User: The target is a DUF4097 domain-containing protein from Streptococcus suis, possibly just one domain of it.

Target sequence: MTIQDFQLFVENGDMLIENSHISLIRLLHINGEVAINQSTLTSPADITDTTRSILTVEDGDFKAENLKLEGKHGISNYDGSIDISLHPKTKTDIHIDASQNNLGIDLPTYSNPQATNYLYISTLDGELNIQ

Starting minibinder, 74 residues: MKITEYDIEDDNTVIIAGVLPKGSAISEVEVASSDKNAKITFDQDAETGEFSLIVELDPDDEDFNWVILTLKDS

Computed backbone of the complex, before any changes:
Amino acid sequence: MTIQDFQLFVENGDMLIENSHISLIRLLHINGEVAINQSTLTSPADITDTTRSILTVEDGDFKAENLKLEGKHGISNYDGSIDISLHPKTKTDIHIDASQNNLGIDLPTYSNPQATNYLYISTLDGELNIQ
Amino acid sequence: MKITEYDIEDDNTVIIAGVLPKGSAISEVEVASSDKNAKITFDQDAETGEFSLIVELDPDDEDFNWVILTLKDS
Repeated sequence: MTIQDFQLFVENGDMLIENSHISLIRLLHINGEVAINQSTLTSPADITDTTRSILTVEDGDFKAENLKLEGKHGISNYDGSIDISLHPKTKTDIHIDASQNNLGIDLPTYSNPQATNYLYISTLDGELNIQ
Repeated sequence: MKITEYDIEDDNTVIIAGVLPKGSAISEVEVASSDKNAKITFDQDAETGEFSLIVELDPDDEDFNWVILTLKDS
């Protein structure tokens, strides 16, 4: 028997994840900043195409440094900025889609539509930076 | 809140652990899961801000298993 779905809801406060390996994260953070540093996020390869690994910050900034991704992930906020720096290894095999205020933005040149790993990034009211 | 652990262990157990700022505490923990008899262990230390929450499902032959945690601070 295996747990296939593990979700976390946090209403207030800042959140920090660092030096961690997290699988199948589904996070809804309502108010505050979320930072994920020097960490790996993975999602199971056979999950449905609903982007099971989803991190949402409704009102606050999302920041990640040296982020390693395996599988399909979504990161979004409604009112705040997103600033993500990917781990060099992740840059070799990642497909990125990004939108700011419902508009597509220029993607990093390393983004590859044929990659096996996927990141969707969206902010409605804020800046979006990915490196 | 600093998250120090967020993991699925031994295929049937979820753990979340972390540290809140001093003077803050988790005021409410809600746990929902596919197993209504899940074992829930929650600890927090008001002086250090450390907390841990462990949810252990009964290892049986279910098709789909899930855990949803809601944490609220005071």

What is the site like?

Advisor: It is mostly β-strand. Binder strand 1 pairs with target Asp14 and Leu16, while binder strand 6 runs along target Gln4 to Phe9. Binder side chains cover hydrophobic target residues, including Ile3, Phe6 and Leu8. Every structure and effect on binding here is a computational prediction, not a measurement.

User: I'm deciding whether to order the D7L, V14M, W66N variant. Does it bind better or worse than the start?

Advisor: Worse; predicted binding drops. In the starting binder, Asp7 grazes target Phe6, Val14 rests against target Ile3 and Phe6, and Trp66 lies on target Asp5. The variant cannot be placed reliably, and no single mutation can be blamed.

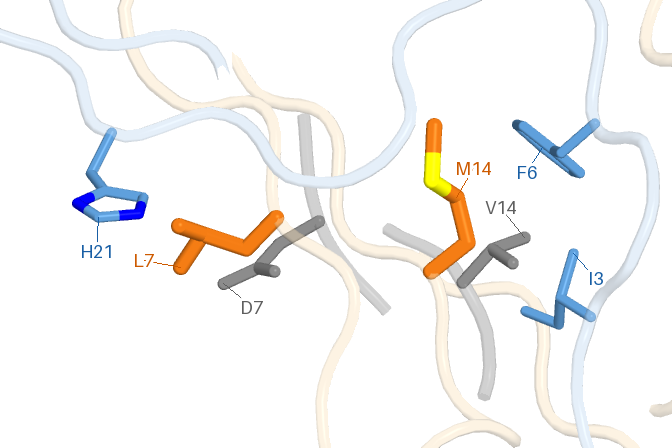
V14M and D7L are shown with target Ile3, Phe6 and His21, with old side chains gray, new ones orange and target residues blue. Dashes in these pictures mark polar contacts in a single prediction; the text counts only contacts that most of the models share.

User: Rate N65H as positive, negative or null for affinity.

Advisor: Negative, by prediction. Binder Asn65 on strand 6 touches target Met1 and Ile3 and makes backbone hydrogen bonds with target Gln4 and Asp5. Histidine leaves the binding mode uncertain; its ring may fit poorly where the strands begin pairing.

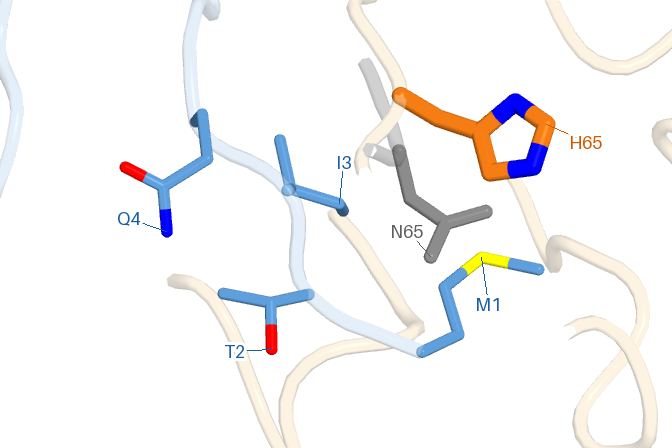
N65H is shown with target Met1, Thr2, Ile3 and Gln4.

User: Is binding worse or better with M1D, Y6I and L69V?

Advisor: Much worse, as modelled. Binder Met1 lies against target Met15, binder Tyr6 covers target Phe6, Leu8, Ile22 and Ile25, and binder Leu69 also meets that phenylalanine. All three mutations reduce nonpolar surface, a possible cause, but no trustworthy complex emerges.

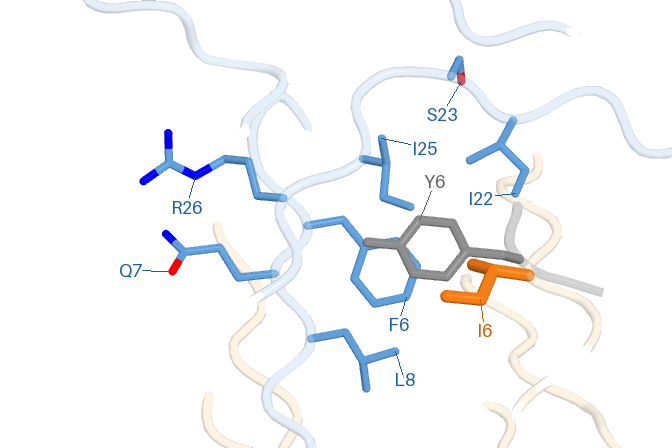
Y6I is overlaid on the earlier pose, near target Phe6, Leu8, Ile22 and Ile25.

User: Good or bad for binding: I68N?

Advisor: Good, with a large predicted gain. Binder Ile68 on strand 6 leans on target Gln7, whereas asparagine hardly reaches it. Elsewhere, binder Ile8 gains contact with target Leu24. A polar residue may suit this spot beside a glutamine, though the contacts hardly explain so large an effect. This variant becomes the parent sequence, on which mutations are made until another beats it.

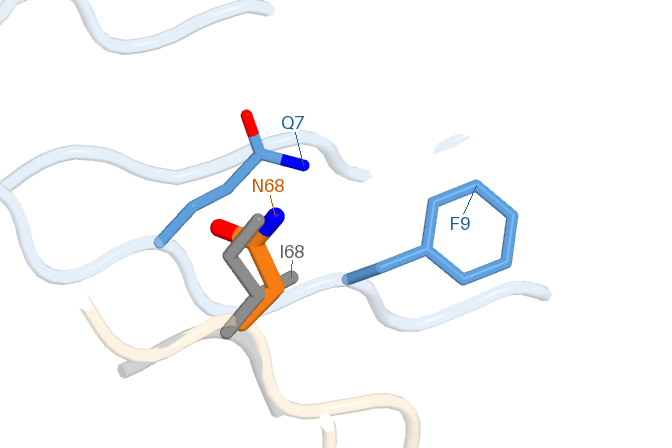
I68N is shown with target Gln7 and Phe9.

User: Would a variant with M1S, I8M and D63S bind better or worse than the parent sequence?

Advisor: Worse; predicted binding drops sharply. Binder Met1 pairs with the backbone of target Asp14 and Leu16, binder Ile8 contacts target Ile3, Phe6 and Leu24, and binder loop residue Asp63 brushes target Gln4. With no dependable structure for the variant, the cause stays open.

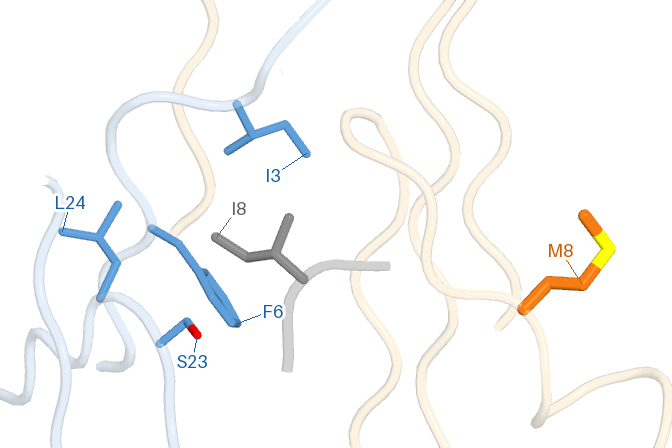
I8M is overlaid on the earlier pose, near target Ile3, Phe6, Ser23 and Leu24.

User: How do K2L, L57W and W66Y together rate for affinity?

Advisor: Strongly negative, in the prediction. Binder Lys2 forms a salt bridge with target Glu18, which leucine cannot do. Tryptophan may be too bulky where binder Leu57, on strand 5, meets target Ile3, and tyrosine offers target Asp5 a smaller ring. These are inferences, since the variant's placement is unresolved.

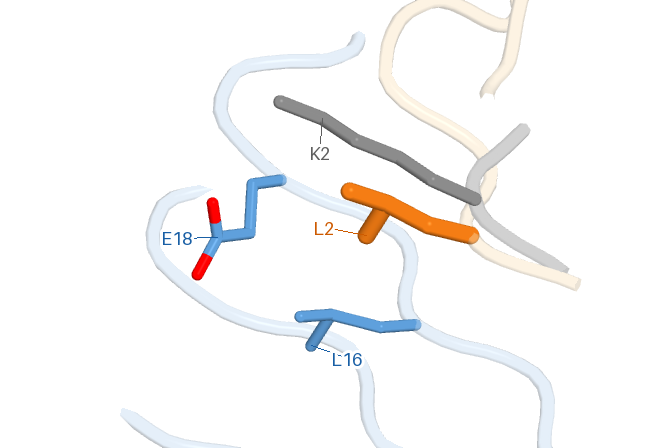
K2L is shown with target Leu16 and Glu18.

User: Is binding worse or better with L69V alone?

Advisor: Worse, as computed. Like leucine, valine touches target Phe6 and bonds to the backbone of target Gln7 and Phe9. It also reaches target Leu8, and binder Lys2 gains packing against target Glu18, so the contacts don't explain the drop.

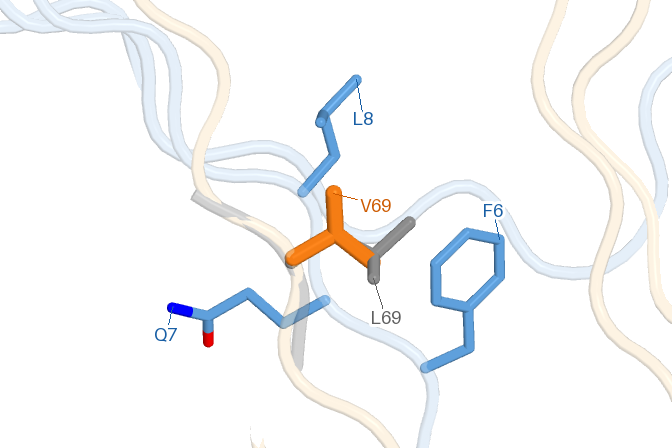
L69V is shown with target Phe6, Gln7 and Leu8.

User: Good or bad for binding: T70Y?

Advisor: Bad, with a large predicted loss. Binder Thr70 on strand 6 rests on target Phe9. Tyrosine keeps that contact and hydrogen-bonds to target Glu11. Binder Lys72 gains a salt bridge to the same glutamate, and binder Val67 reaches target Ile3. These apparent gains leave the loss unexplained.

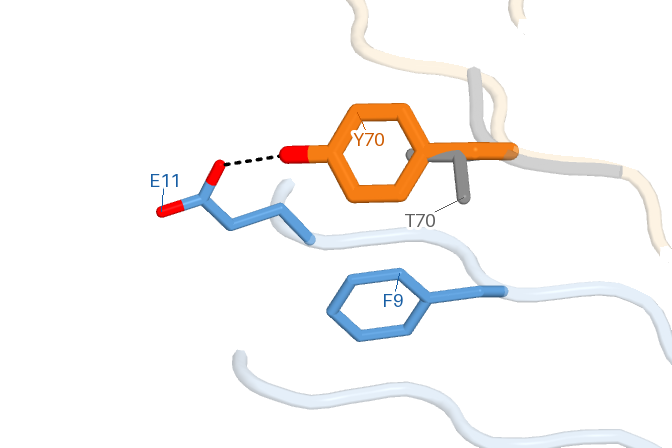
T70Y is shown with target Phe9 and Glu11.

User: I'm considering the Y6E, V14Y, W66N variant. Does it bind better or worse?

Advisor: Worse; modelled binding falls steeply, with no reliable arrangement of the chains. Binder Tyr6 covers a hydrophobic patch and hydrogen-bonds to the backbone of target Arg26. Glutamate would bring charge to that patch, tyrosine at binder position 14 might crowd target Ile3 and Phe6, and W66N removes the ring beside target Asp5. Any could contribute.

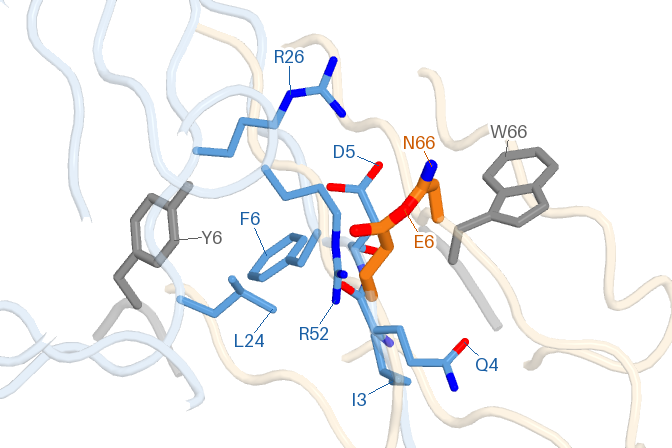
Y6E and W66N are overlaid on the earlier pose, near target Asp5, Phe6, Leu24 and Arg26.

User: Rate D11G, L69I and T70Y together: positive, negative or null?

Advisor: Positive, by prediction, and all three enter the parent sequence. In a binder loop, Gly11 loses aspartate's contact with target Thr2 but keeps the backbone bond to target Ile3. Binder Ile69 adds target Leu8 to its contacts, binder Tyr70 both touches and hydrogen-bonds to target Glu11, and binder Leu71 extends the backbone pairing to that glutamate. Since T70Y alone does poorly, its effect appears to depend on its companions, though this step cannot say which.

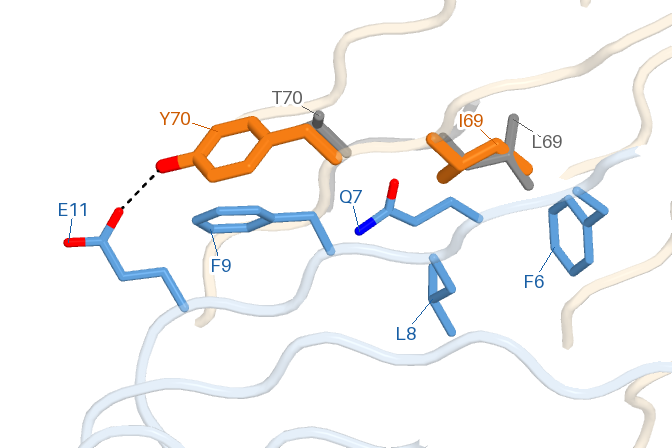
L69I and T70Y are shown with target Phe6, Gln7, Leu8, Phe9 and Glu11.

User: Is binding worse or better with Y6F?

Advisor: Much worse, as predicted. The binder's ring still meets target Phe6, Leu8 and Ile22, but trades target Ile25 for Leu24. Binder Ile16 loses target Phe6, and binder Asp73 loses its hold on target Asn12. Only a hydroxyl is removed, so that group may help seat the binder.

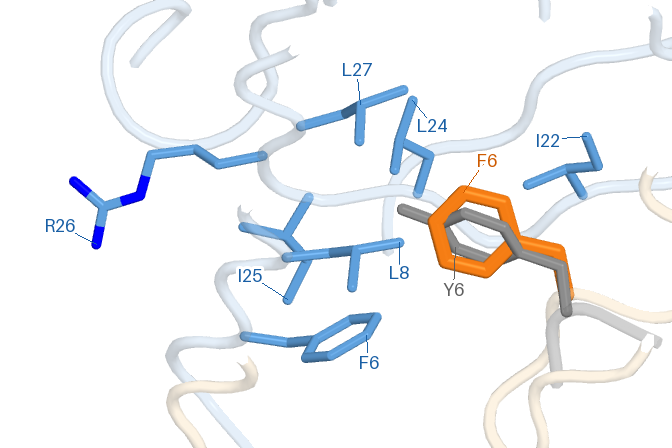
Y6F is shown with target Phe6, Leu8, Ile22, Leu24 and Ile25.

User: Good or bad for binding: I69Q?

Advisor: Very bad, according to the model, which finds no convincing placement. Binder Ile69 sits against target Phe6 and Leu8, and burying a polar amide between those side chains is probably costly.

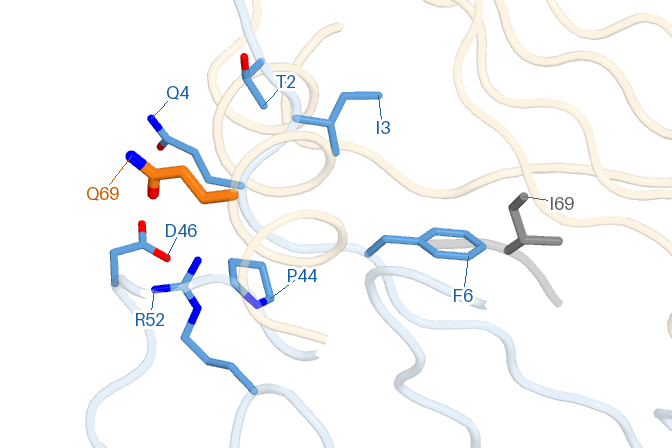
I69Q is overlaid on the earlier pose, with target Thr2, Ile3, Gln4 and Phe6.

User: Would Y6W, D63E and Y70F together bind better or worse than the parent sequence?

Advisor: Worse; expected binding drops greatly. Binder Trp6 keeps tyrosine's partners and adds target Leu27, while binder Glu63 still only skims target Gln4. Binder Phe70 cannot hydrogen-bond to target Glu11, which gains a salt bridge with binder Lys72. Binder Asp73 loses its bonds to target Glu11 and Asn12. The end of strand 6 may be loosening, but this step isolates no mutation.

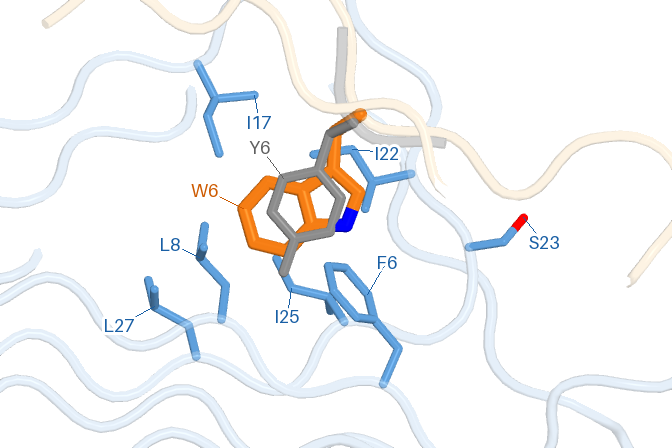
Y6W is shown with target Phe6, Leu8, Ile22, Ile25 and Leu27.

User: Rate I69F for affinity.

Advisor: Strongly negative, as computed. Phenylalanine retains isoleucine's backbone pairing and its contacts with target Phe6 and Leu8. Binder Asp7 and Asp63 gain hydrogen bonds to target Ser23 and Gln4, but binder Met1, Val67 and Tyr70 lose packing against target Met15, Phe6 and Glu11, respectively. The larger ring may shift the wider interface.

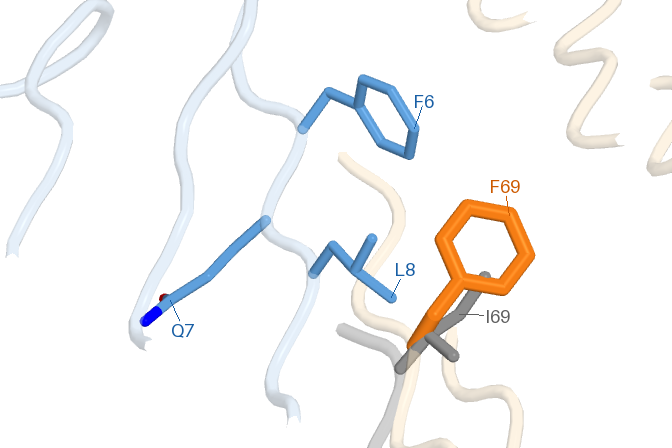
I69F is shown with target Phe6, Gln7 and Leu8.

User: Is binding worse or better with K72S?

Advisor: Worse, in the prediction. Near the end of binder strand 6, serine keeps lysine's contact with target Glu11 and hydrogen-bonds to target Asn12. However, binder Tyr70 and Asp73 lose their hydrogen bonds to that glutamate, and the aspartate bonds differently to target Asn12. The rearranged network seems a poor trade.

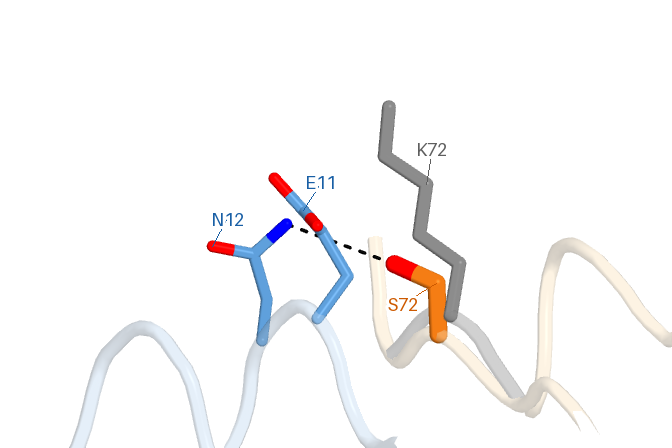
K72S is shown with target Glu11 and Asn12.

User: Good or bad for binding: Y70F alone?

Advisor: Bad, with a large modelled loss. The ring still lies on target Phe9 and Glu11, but the hydroxyl's bond to the glutamate disappears, as do binder Asp73's bonds to target Glu11 and Asn12. A new salt bridge from binder Lys72 to the glutamate apparently cannot compensate. In this parent sequence, the hydroxyl probably helps secure the strand's end.

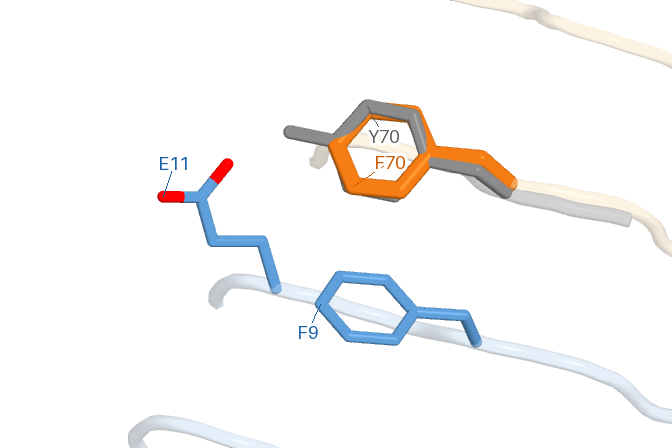
Y70F is shown with target Phe9 and Glu11.

User: I'm weighing an order for M1D alone. Does it bind better or worse?

Advisor: Worse; predicted binding drops sharply. Binder Met1 begins strand 1, pairing with target Asp14 and Leu16 and touching target Met15. Aspartate yields no credible complex. It may lose that nonpolar contact and be repelled by target Asp14.

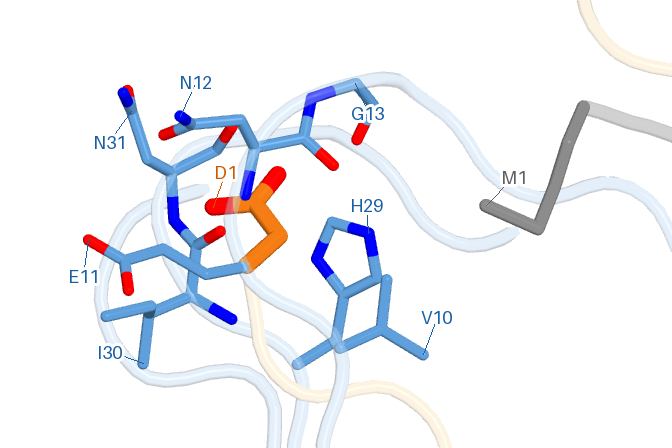
M1D is overlaid on the earlier pose, with target Val10, Glu11, Asn12 and Gly13.

User: Rate I69V as positive, negative or null.

Advisor: Positive, by prediction, so it joins the parent sequence. Valine preserves isoleucine's contacts with target Phe6 and Leu8 and its backbone bonds to target Gln7 and Phe9, so the contacts don't explain the gain. Valine loses to leucine in the earlier step, but both the comparison and the background differ: the binder now has Gly11 and Tyr70.

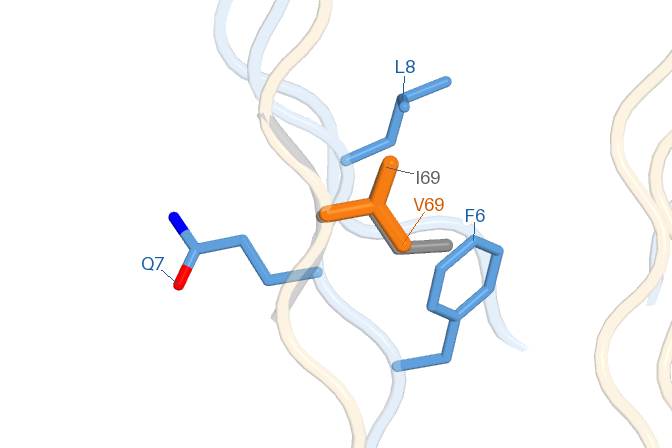
I69V is shown with target Phe6, Gln7 and Leu8.

User: Which design is best overall?

Advisor: The one carrying D11G, I68N, L69V and T70Y. It is predicted to bind far better than the start, and its interface is modelled with confidence.

Its sequence: MKITEYDIEDGNTVIIAGVLPKGSAISEVEVASSDKNAKITFDQDAETGEFSLIVELDPDDEDFNWVNVYLKDS

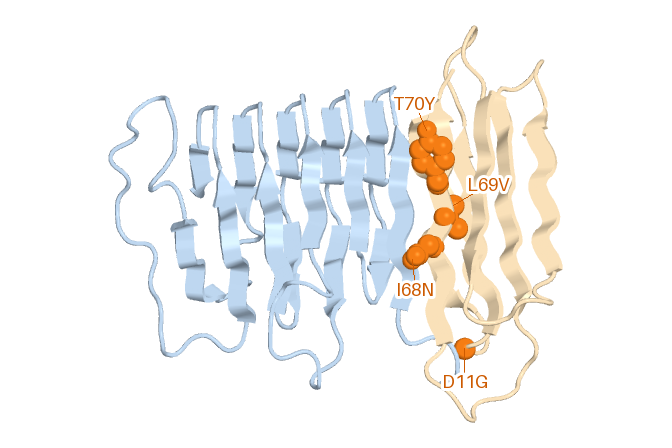
The final complex shows the target in pale blue and the binder in pale orange, with side chains that differ from the start as orange spheres.

User: What does this target want from a binder?

Advisor: The predictions favor backbone pairing along two binder strands, strand 1 with target Asp14 and Leu16 and strand 6 from target Gln4 to Glu11, with hydrophobic side chains covering target Ile3, Phe6 and Leu8.

On binder strand 1, they favor methionine over aspartate at position 1, and tyrosine at position 6, where even phenylalanine does much worse. Binder Lys2, Ile3, Ile8, Val14, Leu57 and Trp66 also contact the target, but none is varied alone.

On binder strand 6, they favor asparagine at positions 65 and 68 and an aliphatic residue at 69, with valine the best of those tried in the final background. Tyrosine at 70 and lysine at 72 suit target Glu11, although the tyrosine succeeds only when introduced alongside D11G and L69I.

They disfavor glutamine or phenylalanine at binder position 69, and mutations that disturb the hydrogen bonds around target Glu11 and Asn12. Extra contacts alone do not ensure better predicted binding, so judge each mutation in the sequence that will carry it.